Mutating a minibinder against a thioesterase domain-containing protein

The target is a thioesterase domain-containing protein from Alphaproteobacteria.

Target sequence: MSAQDGRPDIPAPFNALLGVRFVSWSGGKAELRLPIGRDHLNGAFSVHGGVYATMLDNAVTFCASYAGDGRPGHRCLTLSLTTSFVAPAAEGDTLTARARIVGGGRKLVFVQGEIFNQDGHHLAHGDAVIKRLAPPS

Starting binder sequence: MEEQLSKLQGYLSALRNGDTGVVQSAISTLEEAIVKLAGEDPTNARQFKRALKVVPARGDIDDFIELVGMMVSKLEEVIARNN

The two are predicted to dock like this:
Amino acid sequence: MSAQDGRPDIPAPFNALLGVRFVSWSGGKAELRLPIGRDHLNGAFSVHGGVYATMLDNAVTFCASYAGDGRPGHRCLTLSLTTSFVAPAAEGDTLTARARIVGGGRKLVFVQGEIFNQDGHHLAHGDAVIKRLAPPS
Amino acid sequence: MEEQLSKLQGYLSALRNGDTGVVQSAISTLEEAIVKLAGEDPTNARQFKRALKVVPARGDIDDFIELVGMMVSKLEEVIARNN
């Protein structure tokens, strides 16, 4: 994953391992997608809770990182992520994570994320406190 | 809510001038403000509560000053909306 056209670099090793796809970002919003395969499943053959948490962490971080069209995003640090698991998902589903800024300031940002399946069913909710780091000089 | 705003404005000024002696008083007042805010903006009240658990513990005074300023702004917004 690269920062082509001002998109954020998805943190490469773990996101590449899972297959997370960047869809879009803008001021105060971000969207990601993940097609579910066998490697995402827990022992009950439902999507692993850690997959939801990873999707939410990426969505809220990309959301907070937006610095303007065509610009590299802020480096960000997740200070707190709380995940609520609402419903299961299965192999063959496609998860969509959407995040939005709900408060905060320039350096500390309050972000919420939600995960839906391909049918629009709500699967998970995340609340995050994100710190924007200064870009390297 | 106006009482907490007034106190936090004073603590914010003191903190910006390098007086870290007010940190514990500011934390206590932030906790009170979160309770008051929950009735008006429950989403942001929960987020401030999460931030208050982690920001002071990380020890970056500039981040703490930011958090106090964020609450001051939120309380000003809510008070203005209700008047």
């Amino acid at each position: 994953m690269s920062a082509q056209d001002g998109r954020p670099d998805i943190p490469a090793p773990f996101n590449a391992l899972l297959g997370v796809r960047f869809v879009s970002w803008s001021g105060g919003k971000a969207e990601l997608r993940l097609p579910i395969g066998r490697d995402h499943l827990n022992g009950a053959f439902s999507v692993h809770g850690g997959v939801y948490a990873t999707m939410l962490d990426n969505a809220v971080t990309f959301c907070a990182s937006y610095a303007g069209d065509g610009r590299p995003g802020h480096r960000c640090l997740t200070l707190s992520l709380t995940t609520s698991f609402v419903a299961p998902a299965a192999e063959g589903d496609t998860l969509t994570a959407r995040a939005r800024i709900v408060g905060g300031g320039r350096k500390l940002v309050f972000v919420q994320g939600e995960i839906f399946n391909q049918d629009g069913h709500h699967l998970a909710h995340g609340d995050a406190v994100i710190k924007r780091l200064a870009p390297p000089s | 809510m106006e009482e907490q705003l007034s106190k936090l404005q004073g603590y914010l000024s003191a903190l910006r001038n390098g007086d870290t002696g007010v940190v514990q008083s500011a934390i206590s007042t932030l906790e009170e403000a979160i309770v008051k805010l929950a009735g008006e903006d429950p989403t942001n009240a929960r987020q401030f509560k999460r931030a208050l658990k982690v920001v002071p513990a990380r020890g970056d005074i500039d981040d703490f000053i930011e958090l106090v300023g964020m609450m001051v702004s939120k309380l000003e917004e809510v008070i203005a909306r209700n008047n």

Every structure here is computed rather than measured, and each verdict on binding is a prediction drawn from the modelled interface.

1. Problem: Binder M70, on helix 4, lies against target G104, G105, L108 and F110. What does M70Q do to the starting design? Solution: The modelled interaction gets stronger, and this design becomes the current lead. Q70 touches target G105 and L108 and hydrogen bonds to the L108 backbone. Binder L67 also reaches L108, while binder E66 loses its hydrogen bonds to the target backbone at R106 and K107. An amide probably suits this strand edge because it can pair with exposed backbone.

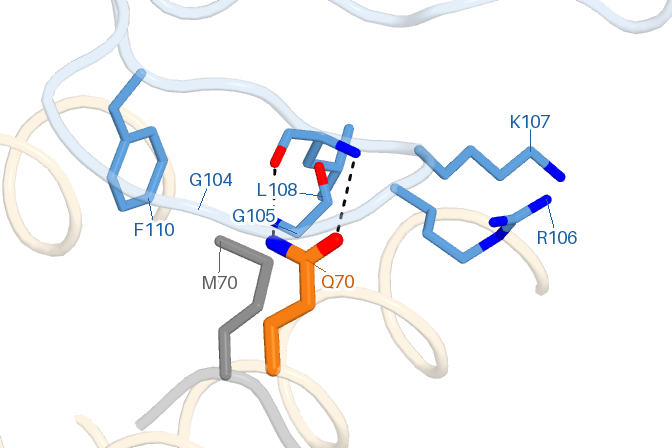
M70Q is shown with the old side chain in gray, the new one in orange, and target G104 to L108 and F110 in blue. In every panel, a dashed line is a polar contact in that particular model; the text counts only contacts that most of the models share.

2. Problem: Binder A51, on helix 3, touches target F110 and V129, and binder D63, on helix 4, forms a salt bridge with target K131. How does the lead fare with A51I and D63E? Solution: Predicted affinity is much lower, so neither is kept. I51 touches target L79 and V129 but not F110, while E63 retains the bridge. Binder R50 loses its salt bridge to target D127, and binder V54 and L67 lose their packing. The branched isoleucine may wedge the helix away from the sheet, though the mutations are not separated here.

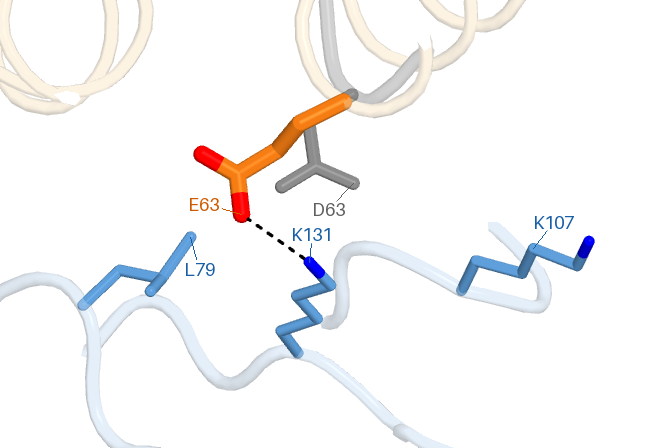
D63E is shown with target L79, K107 and K131.

3. Problem: Binder Q70 touches target G105 and L108 and hydrogen bonds to the L108 backbone. What follows from Q70F? Solution: The calculation strongly disfavors it, and Q70 stays. F70 touches only target G104, and binder L67 leaves target L108. The ring cannot supply the backbone hydrogen bond and is probably too bulky to settle beside this loop.

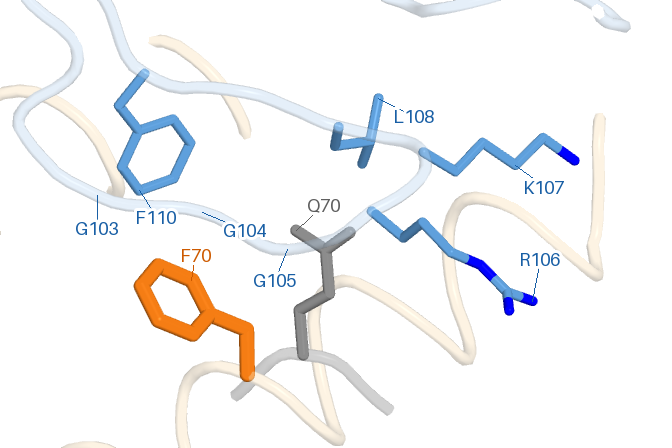
Q70F appears beside target G103 to L108 and F110.

4. Problem: Binder E66, on helix 4, rests against target K107 and L108, near the bond from binder Q70 to the L108 backbone. What happens with E66N and Q70N? Solution: Predicted affinity is about the same, and the lead is unchanged. N66 keeps the same neighbors. N70 touches target G104 and preserves the backbone bond, although binder L67 loses its contact. A shorter amide seems able to do the essential job at position 70.

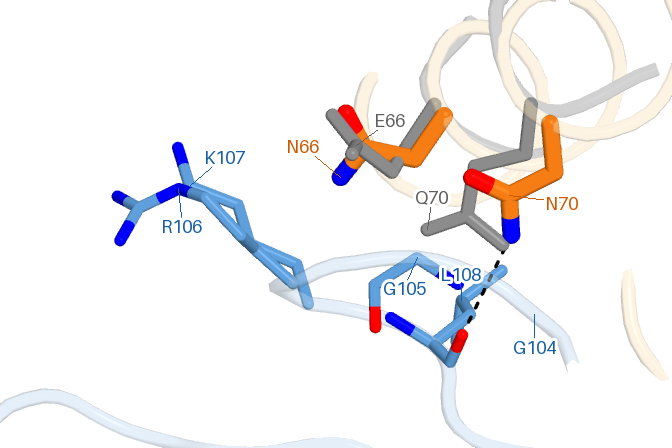
Q70N and E66N are drawn with target G104 to L108.

5. Problem: Binder R58, on helix 3, leans on target L79. How does R58Q compare with the lead? Solution: This design is expected to be a weaker binder and is set aside. Q58 makes no lasting contact with the target. In this lead, the long carbon stem of arginine may cover L79 in a way that glutamine does not.

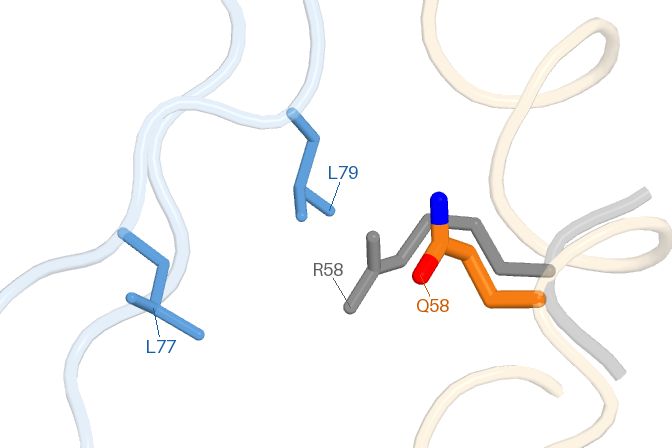
R58Q is shown near target L77 and L79.

6. Problem: Binder F48, on helix 3, sits against target F110. What is the effect of F48V? Solution: The modelled interaction gets much weaker, so F48 remains. The binder can no longer be placed reliably, which leaves no new contacts to interpret. Valine is probably too short to meet F110, and it may also support the binder's own fold less well.

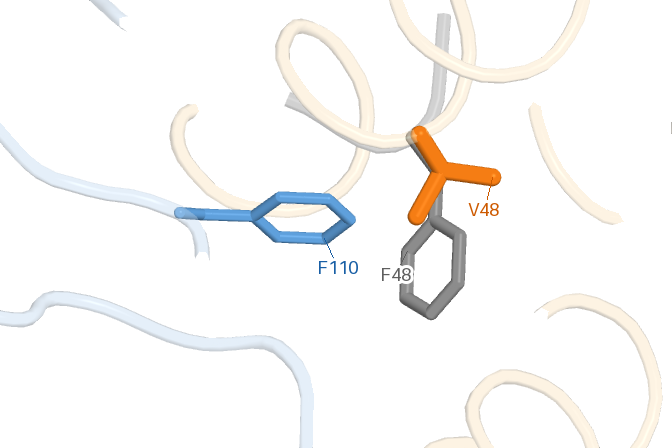
F48V is drawn with target F110.

7. Problem: At that same contact between binder F48 and target F110, what does F48Y do? Solution: The calculation has no clear preference, and the lead keeps F48. Y48 still meets F110. Together with the valine result, this suggests that a large ring matters here and that an added hydroxyl is tolerated.

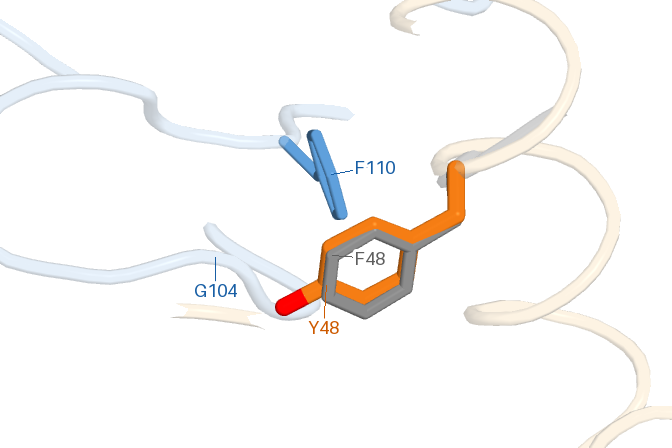
F48Y appears with target G104 and F110.

8. Problem: On helix 3, binder N44 hydrogen bonds to the backbone of target V102, and binder R50 forms a salt bridge with target D127. What comes of N44R with R50M? Solution: The design is expected to be a far weaker binder, and both mutations are dropped. R44 keeps the backbone bond and reaches target F110. M50 spreads over target S80, L81, T82, D127 and V129 without a salt bridge, and binder T43 and L67 lose their contacts. Covering polar groups without offering a bonding partner may be costly, but R44 could also be responsible.

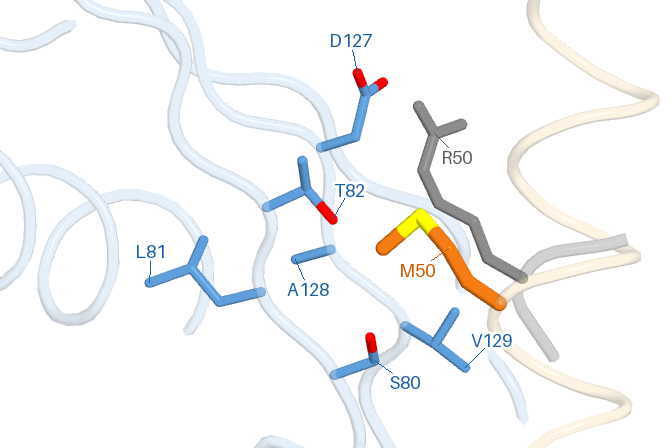
R50M is shown with target S80 to T82 and D127 to V129.

9. Problem: Binder L67, on helix 4, touches target L108. How does the lead respond to L67Y? Solution: Predicted affinity is far lower, so L67 is retained. Y67 still touches L108, and binder Q47 gains a hydrogen bond to target D127. These contacts do not explain the result, although the larger ring might fit poorly among the binder's helices.

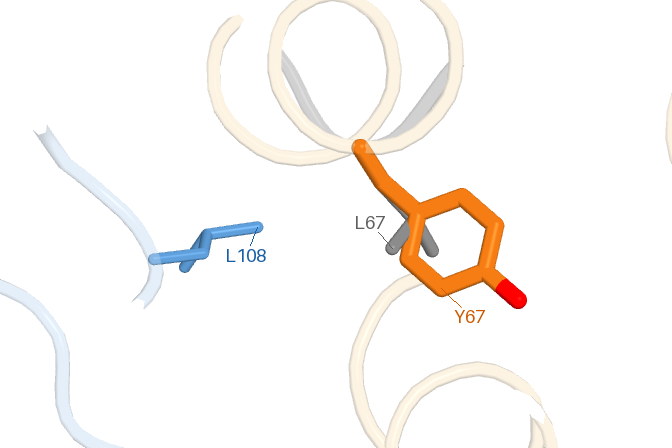
L67Y is drawn beside target L108.

10. Problem: Binder N44 bonds to the backbone of target V102. Binder Q47, a turn along helix 3, touches target F110 and hydrogen bonds to the target backbone at V111 and A128. What do N44M and Q47H do together? Solution: The calculation disfavors the pair, and the lead stands. M44 touches target V102, G103 and F110 but lacks the backbone bond. H47 touches target V102, F110, Q112 and D127, keeping the V111 bond but not the A128 bond. The wider contact may not repay the lost bonds or altered fit, and neither mutation can be singled out.

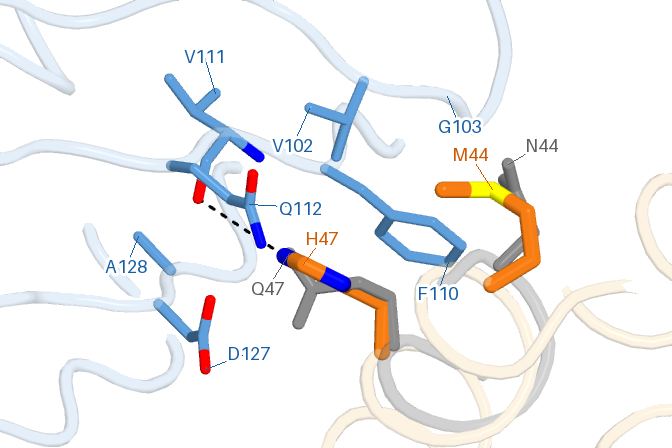
Q47H and N44M appear with target V102, G103, F110 to Q112, D127 and A128.

11. Problem: Binder Q47 touches target F110 and bonds to nearby backbone, while binder R50 pairs with target D127. What do Q47L and R50Q do together? Solution: Predicted affinity is higher, and this design becomes the current lead, with M70Q carried along. L47 gives up the backbone bonds and nestles against target F110, D127 and A128. Q50 hydrogen bonds to the side chain of target S80 and the backbone of S80 and D127, and it touches target T82 and V129. Binder Q70 adds contact with target G104 and a bond to the G105 backbone. Leucine plausibly suits the aromatic surface and glutamine the polar groups beside it, but the credit belongs to the pair.

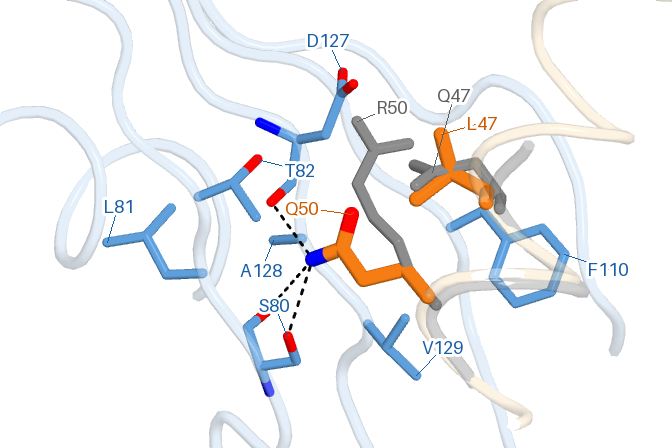
R50Q and Q47L are shown with target S80 to T82, F110 and D127 to V129.

12. Problem: Binder L47 touches target F110, D127 and A128, and binder E66 touches target K107 and L108. Where do L47V and E66K leave the design? Solution: The modelled interaction gets weaker, so neither is adopted. V47 no longer reaches A128, K66 no longer reaches L108, and binder D63 loses a salt bridge that it makes with target K107 in the lead. Valine's shorter reach, a positive charge beside K107, or both could account for this.

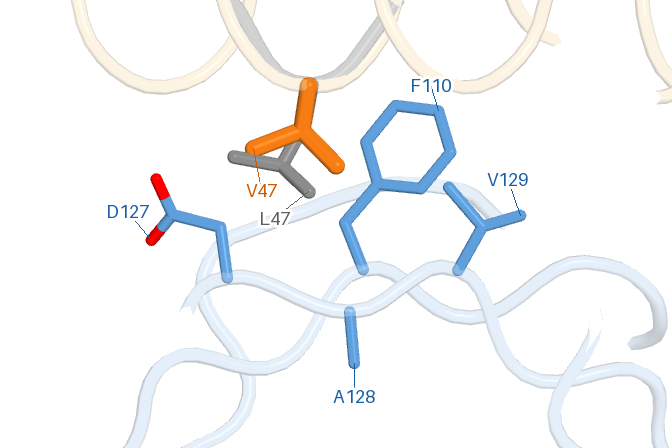
L47V is drawn with target F110 and D127 to V129.

13. Problem: Binder D60, in the loop between helices 3 and 4, forms a salt bridge with target K131, and binder D63 bridges to target K107 and K131. What results from D60N with D63E? Solution: The modelled interaction holds roughly steady, and the lead is unchanged. N60 only grazes K131, while E63 bridges to K131 but not K107. One acidic partner for K131 may be enough. This tolerance of E63 also points toward A51I as the likelier trouble in design 2.

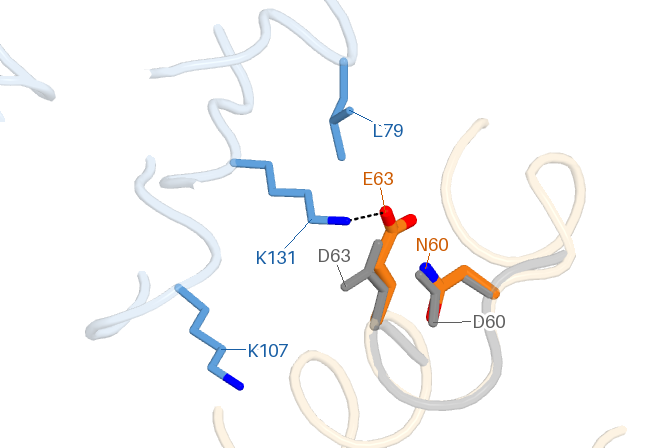
D63E and D60N appear with target L79, K107 and K131.

14. Problem: Binder R58 touches target L79 and lies near the like charge of target K131, while binder E66 touches target K107 and L108. How do R58Q and E66S fare? Solution: The design is expected to bind about as well as the lead, which stays in place. Q58 just brushes L79, S66 touches only K107, and binder Q70 loses its bond to target G105. The contacts do not explain why R58Q is costly in design 5 but tolerated here. Either E66S or the changed lead may offset it.

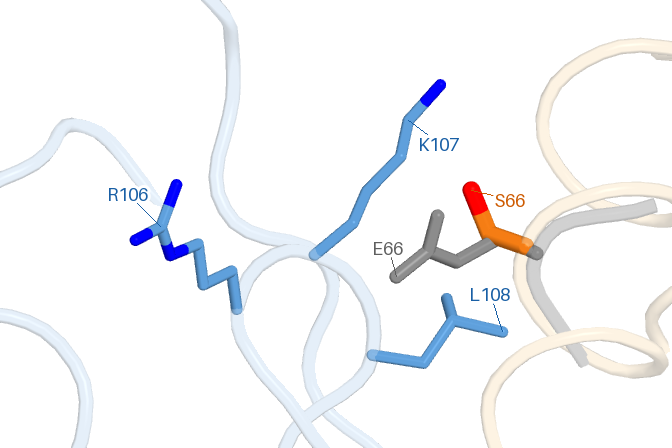
E66S is shown beside target R106, K107 and L108.

15. Problem: Binder D60 pairs its negative charge with target K131. What is the effect of D60E? Solution: Predicted affinity is essentially unchanged, and D60 stays. E60 makes the same salt bridge, probably because the loop and the flexible lysine can accommodate a longer acid.

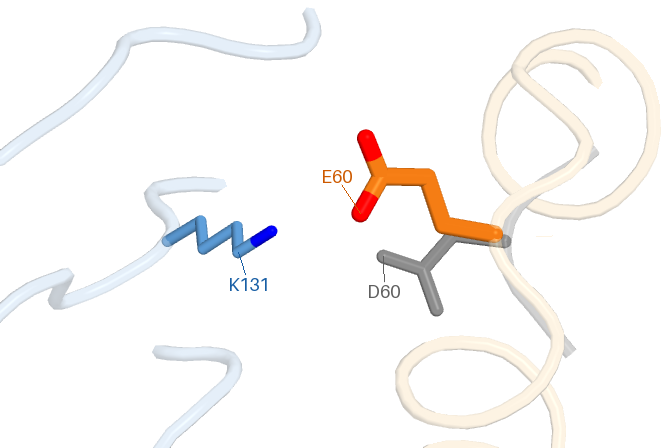
D60E is drawn with target K131.

16. Problem: Binder D63 forms salt bridges with target K107 and K131. What happens with D63A? Solution: The calculation neither favors nor disfavors it, so the lead keeps D63. A63 loses the bridges and makes only glancing contact with target L108, while binder R58 no longer sits close to K131. Exposed salt bridges may contribute little here, or reduced repulsion may balance their loss.

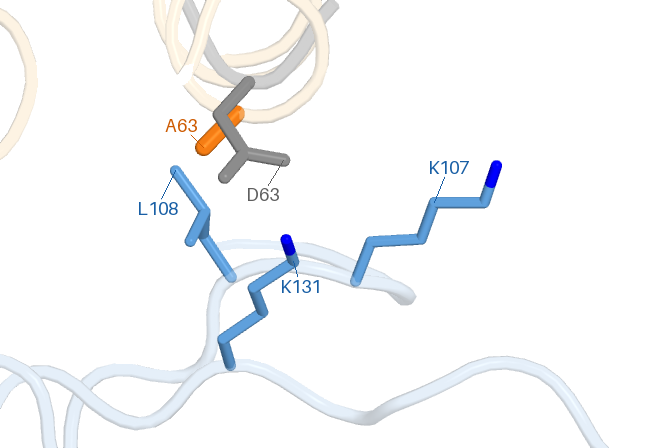
D63A appears with target K107, L108 and K131.

The best design overall is design 11, which carries Q47L, R50Q and M70Q and is expected to be a much stronger binder than the starting design.

Final binder sequence: MEEQLSKLQGYLSALRNGDTGVVQSAISTLEEAIVKLAGEDPTNARLFKQALKVVPARGDIDDFIELVGQMVSKLEEVIARNN

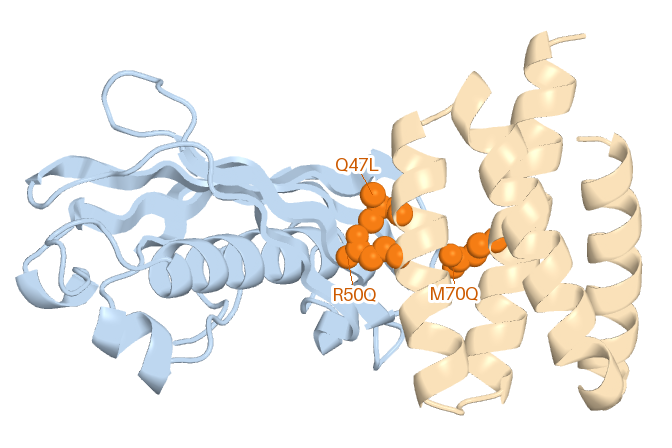
The whole final complex is shown with the target in pale blue, the binder in pale orange, and the side chains changed by Q47L, R50Q and M70Q as orange spheres.

The predictions favor a binder whose helix 3 fits closely over the target strands around F110 and V129. Binder position 48 needs a large side chain, with phenylalanine and tyrosine both serving. Leucine at 47 and glutamine at 50 are favored as a pair, combining nonpolar contact on target F110 with hydrogen bonds to target S80 and the D127 backbone. A small residue at binder position 51 and asparagine at 44 look safest, though both are changed only alongside other mutations.

On helix 4, the predictions favor leucine over tyrosine at 67, and an amide at 70 that can bond to the backbone of target L108. The binder's acids at 60 and 63 are more forgiving, since either can go while an acid remains at the other. Binder R58 appears useful in some settings.

The mutations to avoid, by these calculations, are F48V, L67Y and Q70F, along with the pairs A51I with D63E, N44R with R50M, N44M with Q47H, and L47V with E66K. Touching more of this target does not by itself raise predicted affinity. The favored side chains appear to fit the available space and give the target's exposed backbone a hydrogen-bonding partner.